# Design review: a nanobody against ClpS

The target was the bacterial ATP-dependent Clp protease adapter protein ClpS.

Target sequence: MSAMNEQDPRHQEGVAVKERPETRKPPMYQVIMHNDDYTPMEFVVGVLQVVFNKSVPVAHEIMLSVHKGGRGMCGVFPHEVAVAKMNKVHKMARANQFPLRCSVEAT

Starting nanobody, numbered sequentially along the chain: QVQLVESGGALVQPGGSLRLSCAASGFSVSAFGMRWYRQAPGKEREWVAGMNSFVSKISYEDSVKGRFTISRDDARNTVYLQMNSLKPEDTAVYYCNVMLDDDYWGQGTQVTVSS

A model of the two together, with the target as the first chain:
Amino acid sequence: MSAMNEQDPRHQEGVAVKERPETRKPPMYQVIMHNDDYTPMEFVVGVLQVVFNKSVPVAHEIMLSVHKGGRGMCGVFPHEVAVAKMNKVHKMARANQFPLRCSVEAT
Amino acid sequence: QVQLVESGGALVQPGGSLRLSCAASGFSVSAFGMRWYRQAPGKEREWVAGMNSFVSKISYEDSVKGRFTISRDDARNTVYLQMNSLKPEDTAVYYCNVMLDDDYWGQGTQVTVSS
């Protein structure tokens, strides 16, 4: 039996159990950067260059997406790599006293 | 990759002047705080000057105030340390530094102030 949270569709029960055909492909994750009112735009561009290897024009485009749209996609990676990049962003931001945050989301 | 390369160190007489350069790659000098340190023989590395790009704050160690000036050229992605009125006690290897997720250092450039 599951509560909605821990047994997501991951289920509960029923007479028939459906088999899922998605057993081979490893999932990829996107790293999403979120807007805040305190992190300077130049810092965001710098982080995108250092952590995600973006060129200046591409980093600037992503920064504008974060600023204007509330979020920007920084790159797509295997889970461990996505988490490591997210953690590096947070470490850089906190070392520079900014609240900048990223999240890792399934694609 | 992050890289810092210092240059401009030389042998100079007391009272002379030098300008050190720190060429940065892998990040923009305008996005992060940049600092100069120095290390004299047998001593620990000591902070000399720093600039915080976000609030345009520049600060200096007391013994160099009025003699040294830190500056930045964003187009060349380079930080400078102009050193005037040099004294023998300024003799050291000078290092450029940036804090990203950790401290990154250049290889250093030797400044020798001697008759």
């Amino acid at each position: 039996m599951s509560a909605m949270n821990e047994q997501d569709p991951r289920h509960q029960e029923g007479v028939a159990v459906k088999e899922r055909p998605e057993t081979r492909k490893p999932p990829m994750y996107q790293v999403i950067m979120h807007n805040d009112d305190y992190t300077p735009m130049e810092f965001v561009v710098g982080v995108l260059q250092v952590v995600f290897n973006k060129s200046v024009p591409v980093a600037h485009e992503i920064m504008l997406s974060v600023h204007k749209g509330g979020r920007g996609m920084c790159g797509v990676f295997p889970h461990e790599v996505a988490v490591a990049k997210m953690n590096k962003v947070h470490k850089m931001a906190r070392a520079n006293q900014f609240p900048l945050r990223c999240s890792v989301e399934a694609t | 990759q992050v890289q810092l390369v210092e240059s401009g160190g030389a042998l100079v007489q007391p009272g002379g002047s030098l300008r050190l350069s720190c060429a940065a790659s892998g990040f923009s000098v305008s996005a992060f705080g940049m600092r100069w340190y120095r290390q004299a023989p047998g001593k620990e590395r000591e902070w000399v000057a720093g600039m915080n790009s976000f609030v345009s704050k520049i600060s200096y160690e007391d013994s160099v105030k009025g003699r040294f000036t830190i500056s930045r050229d964003d187009a060349r992605n380079t930080v400078y340390l102009q050193m005037n009125s040099l004294k023998p006690e300024d003799t050291a290897v000078y290092y450029c530094n940036v804090m990203l997720d950790d401290d990154y250092w250049g290889q250093g450039t030797q400044v020798t102030v001697s008759s």

All structures and outcomes here were computed predictions, and none was checked by experiment.

## 1. K57R and M99Q

For the K57R/M99Q mutant, predicted binding stayed about the same. In the nanobody's CDR2, neither K57 nor R57 made lasting contact with ClpS. In CDR3, M99 had rested on target A95, whereas Q99 only grazed target A95 and N96. A new salt bridge from binder D102 to target K91 may have offset the looser packing. The starting design remained the baseline.

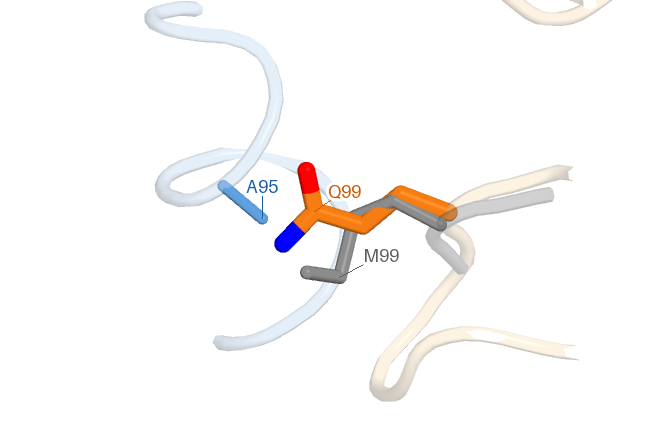
Binder M99Q beside target A95, with the old side chain in gray, the new one in orange and the target in blue. These views use one predicted model apiece and draw its polar contacts as dashes; the text counts only contacts that most of the models share.

## 2. F27P and Y104A

With F27P and Y104A introduced, the predicted verdict was impaired binding. F27 in CDR1 had only brushed target V50, and Y104 in CDR3 had no stable partner on ClpS, yet the mutant could not be placed reliably. Such sparse contacts did not explain the loss, although either aromatic ring may have supported the shape of its loop. Neither mutation was kept.

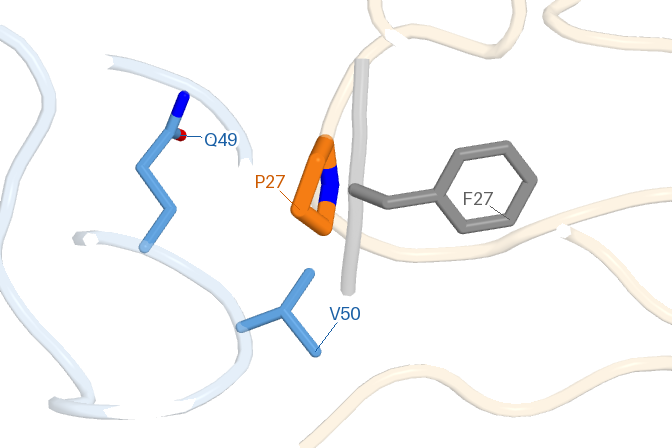
Binder F27P near target Q49 and V50.

## 3. G33L and V55G

The G33L/V55G mutant was a keeper, predicted to bind better. In CDR1, L33 just reached target N96, where glycine had made no lasting contact. Position 55 in CDR2 stayed clear of the target before and after. The added reach or a change in loop flexibility may have helped, but the two mutations were not separated. Both entered the baseline.

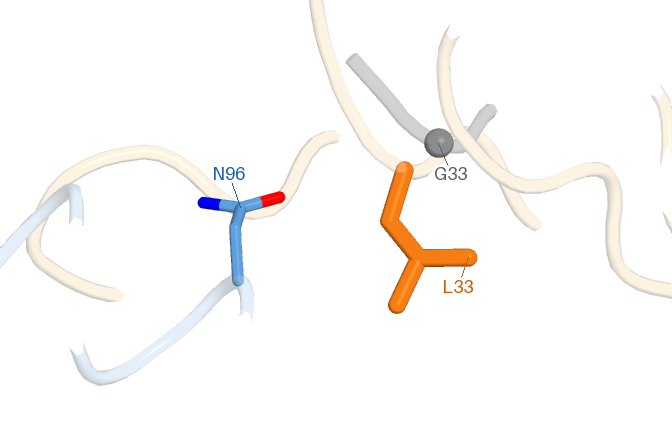
Binder G33L beside target N96.

## 4. F32D and D101R

Relative to the baseline, F32D with D101R made the predicted interaction much weaker. F32 in CDR1 had nestled among target F43, G46, V50 and M92, while D101 in CDR3 lay against target K88 and K91. The mutant had no dependable binding mode. Both mutations were plausible causes, since one put a charge at a hydrophobic patch and the other put a positive side chain beside lysines. The pair was discarded.

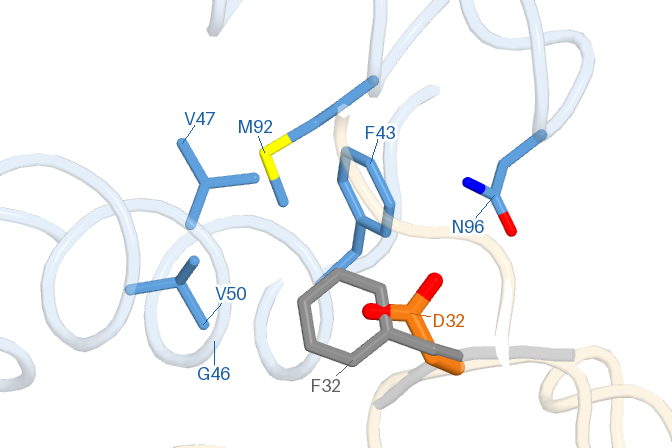
Binder F32D, overlaid on the baseline pose, among target F43, G46, V47, V50, M92 and N96.

## 5. G26K and L100Y

For the G26K/L100Y mutant, modelled binding deteriorated sharply. G26 in CDR1 had skimmed target V50, and L100 in CDR3 had leaned on target M92. No trustworthy arrangement emerged afterward. Tyrosine may have been too bulky for the leucine's place, or CDR1 may have needed glycine's flexibility. The baseline stood.

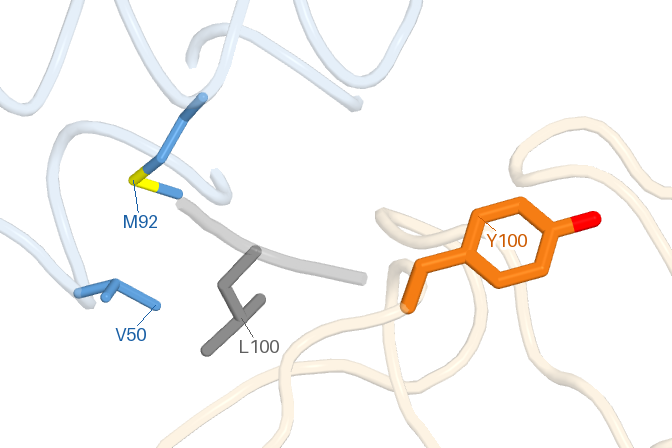
Binder L100Y, overlaid on the baseline pose, near target V50 and M92.

## 6. F54P

When F54P was introduced, the prediction was improved binding. In CDR2, proline sat against target P40 as phenylalanine had, so that contact did not require an aromatic ring. Binder L33 gained a backbone hydrogen bond to target N96, while binder S28 lost its hydrogen bond to target Q49. The compact, rigid proline may have let the loops settle more favorably. F54P was carried forward.

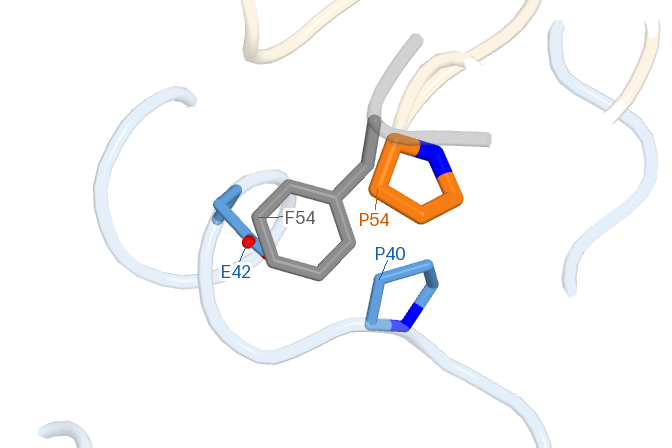
Binder F54P beside target P40 and E42.

## 7. F32Y

The F32Y mutant was one to drop, with far worse predicted binding. In the baseline, binder F32 fitted against target F43, G46, V47, V50 and M92, but with tyrosine the nanobody's placement became uncertain. The only addition was a hydroxyl, which suggested a snug, nonpolar pocket offering that group neither room nor a hydrogen-bond partner.

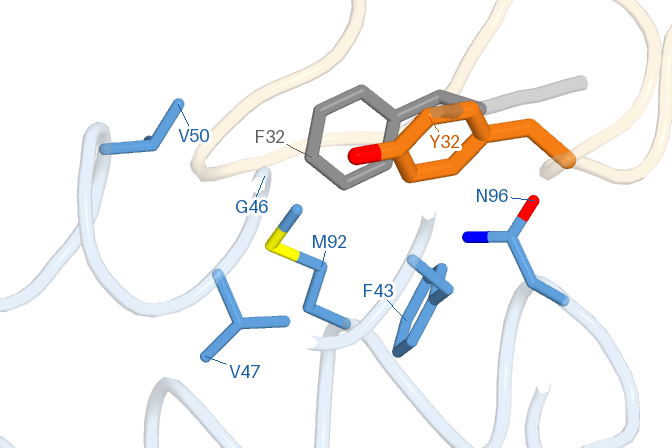
Binder F32Y among target F43, G46, V47, V50, M92 and N96.

## 8. D101H

Compared with the baseline, D101H made the computed interaction much weaker. Histidine still lay against target K88 and K91 and added a backbone hydrogen bond to K91, while binder S30 gained a hydrogen bond to target E42. The contacts therefore did not account for the decline. Losing a negative charge beside the lysines was a plausible cause, and D101 was retained.

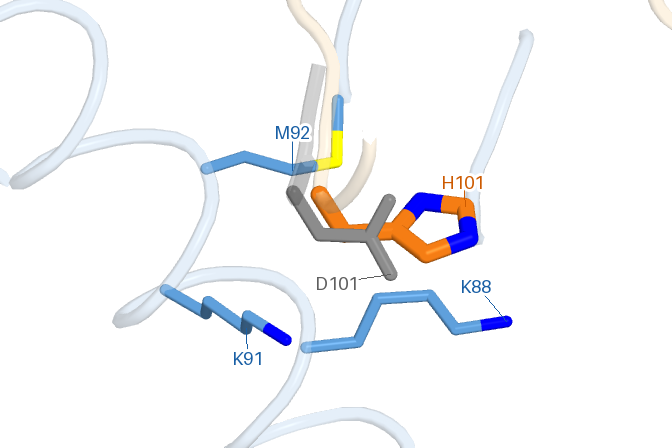
Binder D101H beside target K88, K91 and M92.

## 9. F32D and L100W

For the F32D/L100W mutant, expected binding fell steeply. Binder F32 had filled the hydrophobic pocket, sharing target M92 with binder L100, and without them no convincing complex formed. Burying aspartate would be costly, and tryptophan may have crowded the pocket's edge, but their shares of the loss were unknown. Both were rejected.

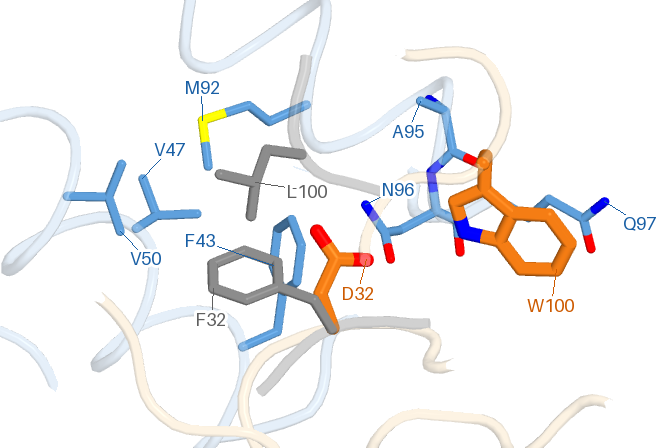
Binder F32D and L100W, overlaid on the baseline pose, with target residues including F43, V47, V50, M92 and A95.

## 10. F32I and S53W

With F32I and S53W in place, the predicted verdict was severe impairment. Binder F32 had occupied the pocket, and S53 in CDR2 had lightly touched target P40, E42, F43 and F98. The mutant found no well-defined seat. Branched isoleucine may have filled the pocket poorly, while tryptophan may not have fitted where serine did. The baseline was unchanged.

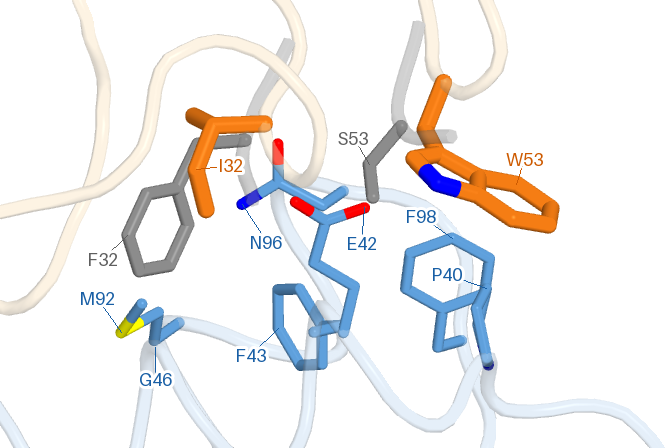
Binder F32I and S53W with target residues including P40, E42, F43, M92 and F98.

## 11. S30G and M99V

The S30G/M99V mutant earned its place, with better predicted binding. In CDR1, G30 grazed target E42 as serine had. In CDR3, V99 preserved methionine's packing against target A95 and its backbone hydrogen bond to target N96. The unchanged contacts left the gain unexplained, although valine may have offered the same packing with less side-chain motion to restrain. Both mutations joined the baseline.

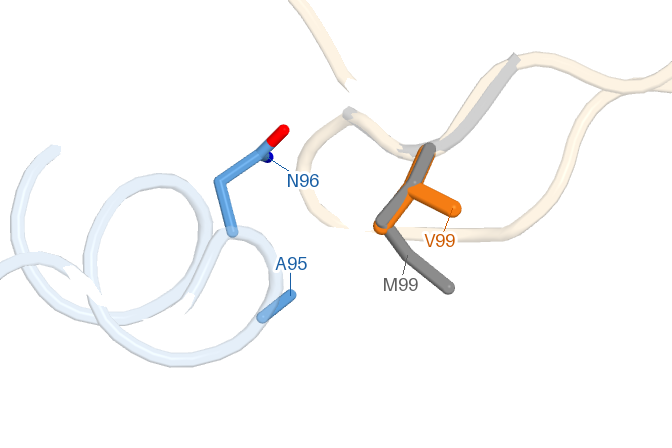
Binder M99V beside target A95 and N96.

## 12. F27V

Relative to the baseline, F27V made the modelled interaction neither appreciably stronger nor weaker. Both side chains made only glancing contact with target V50, which suggested that a smaller hydrophobic residue sufficed at this peripheral CDR1 position. F27 stayed.

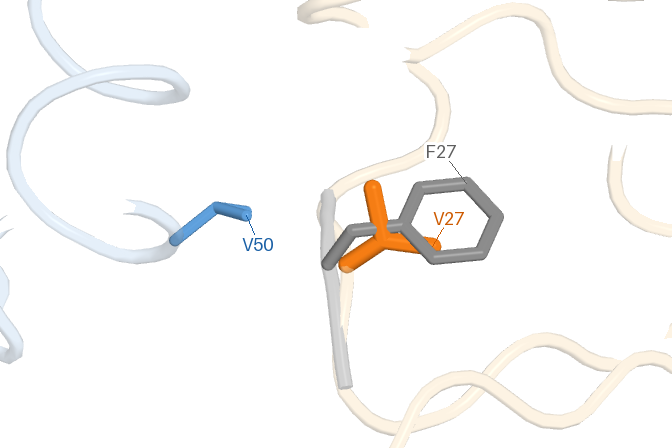
Binder F27V near target V50.

## 13. A31G and V99I

For the A31G/V99I mutant, predicted binding worsened greatly. Binder I99 kept valine's contacts with target A95 and N96, while G31 in CDR1 still skimmed target E42 and F43 but exchanged G46 for F98. The nanobody also shifted. Its F32 left target V47 and V50 for N96, its P54 came off target P40, and its L100 and D101 moved onto target V50. Poorer seating of F32 may have caused the loss, though neither mutation could be singled out. Neither was adopted.

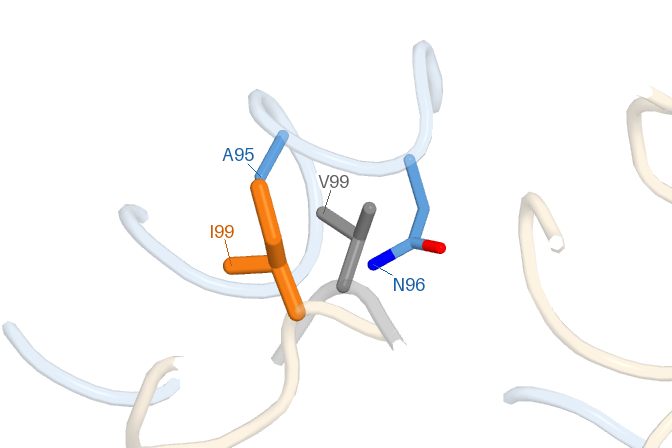
Binder V99I beside target A95 and N96.

## 14. F32L and L100M

Once F32L and L100M were introduced, the forecast was much poorer binding. Binder L32 reached the same pocket residues as phenylalanine, but M100 lay on target A95 instead of M92. The nanobody moved, bringing its V2 and F27 onto target V50 and giving its G26 a backbone hydrogen bond to target Q49. In exchange, binder L33 lost its bond to target N96, and binder P54 and V99 left target P40 and A95, respectively. Keeping both positions hydrophobic was apparently not enough to preserve the fit, and the baseline held.

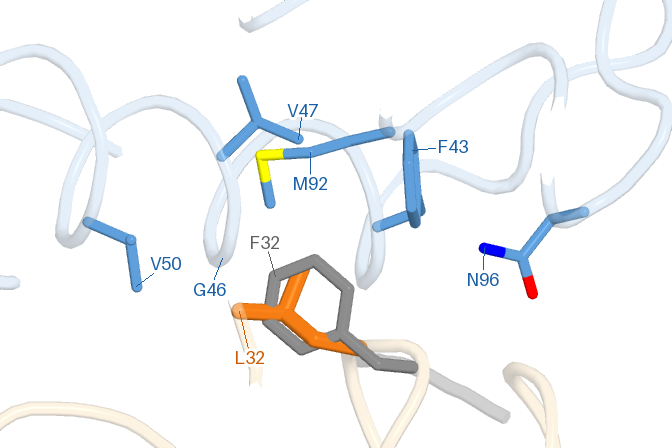
Binder F32L among target F43, G46, V47, V50, M92 and N96.

## 15. A31R and F32L

The A31R/F32L mutant was dropped, as it was predicted to bind far worse. Where alanine had made only light contact, binder R31 lay along target E42, V45 and G46 and formed a salt bridge with E42. However, binder L32 missed target V47, and the pose changed. Binder V2 and F27 met target V50, binder V99 slid from target A95 to M92, and both backbone hydrogen bonds to target N96 disappeared. The new salt bridge seemingly could not compensate for the displaced loops.

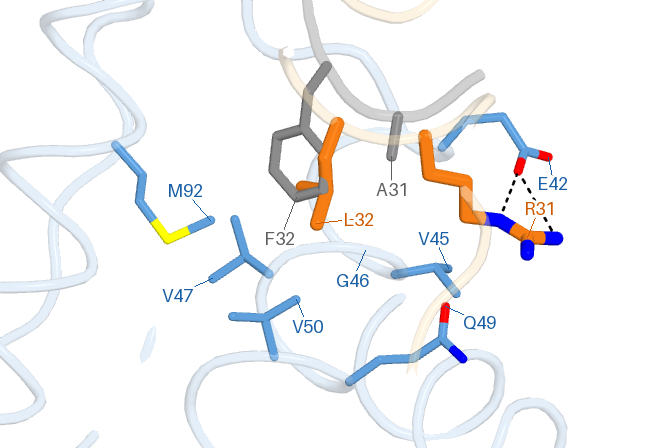
Binder F32L and A31R with target residues including E42, V45, G46, V47, V50 and M92.

## 16. D101F

Against the baseline, D101F made the predicted interaction weaker. Aspartate had rested on target K88 and K91, whereas phenylalanine rested on target K88 and M92 and made a backbone hydrogen bond to K91. As with histidine, the lost negative charge may have outweighed the new contacts. D101 remained.

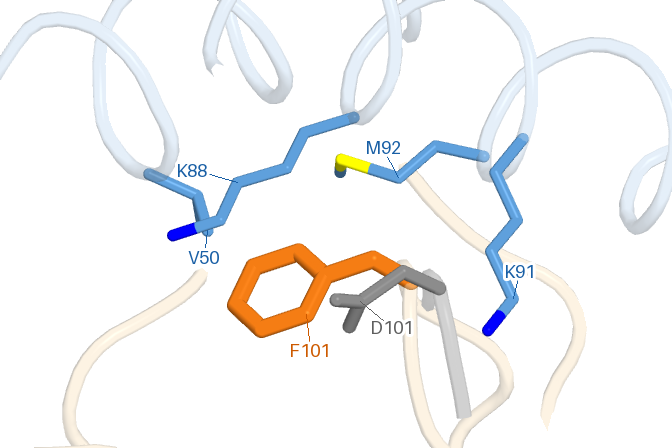
Binder D101F near target V50, K88, K91 and M92.

## 17. S53D

For the S53D mutant, computed binding deteriorated severely. Aspartate gave up serine's light contacts with target P40, E42, F43 and F98. Binder F32 also slipped from target V47 and V50 toward N96, and binder D101 lost its hold on target K88. Repulsion from target E42, or the cost of a charge near nonpolar rings, may have disturbed the wider interface. S53 was kept.

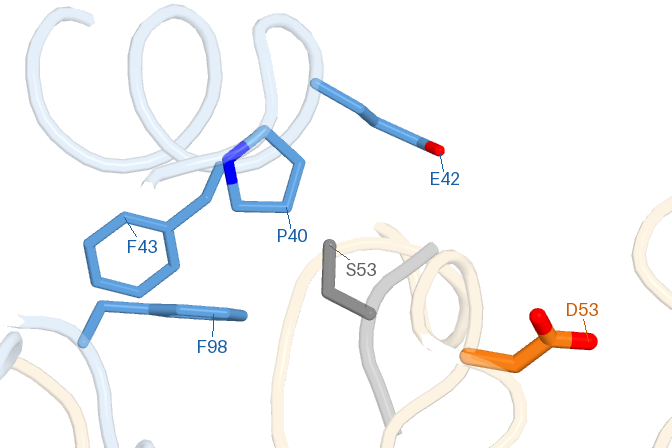
Binder S53D near target P40, E42, F43 and F98.

## The final design

The best design was mutant 11, which carried S30G, G33L, F54P, V55G and M99V. It was predicted to bind far better than the starting nanobody, and its interface was modelled with confidence.

Final sequence: QVQLVESGGALVQPGGSLRLSCAASGFSVGAFLMRWYRQAPGKEREWVAGMNSPGSKISYEDSVKGRFTISRDDARNTVYLQMNSLKPEDTAVYYCNVVLDDDYWGQGTQVTVSS

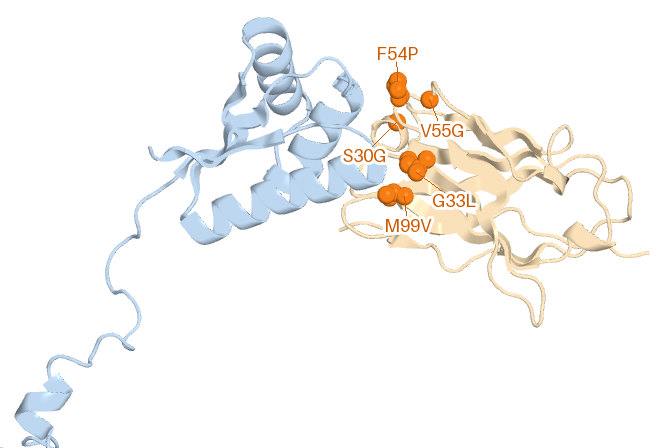
The final complex, with ClpS in pale blue, the nanobody in pale orange and the side chains that differ from the start as orange spheres.

## What ClpS wanted from a binder

The predictions favored phenylalanine at binder position 32, seated among target F43, G46, V47, V50 and M92. Every mutant that replaced it fared far worse, although only F32Y did so in isolation.

Around that anchor, they favored modest nonpolar side chains: binder P54 on target P40, binder V99 on target A95, and binder L100 on target M92. Binder L33 and V99 added backbone hydrogen bonds to target N96. Of the retained mutations, only F54P was shown to help by itself. Acidic CDR3 residues appeared to suit the target's lysines, with binder D101 against target K88 and K91, and binder D102 forming a salt bridge with K91.

The predictions argued against a hydroxyl on the ring at binder position 32, removal of the charge at 101, and an acid in place of the small, neutral S53. Bulky aromatics at binder positions 53 and 100 were also suspect, though tested only alongside other mutations. New peripheral contacts did not rescue predicted binding when the nanobody shifted away from its central contacts.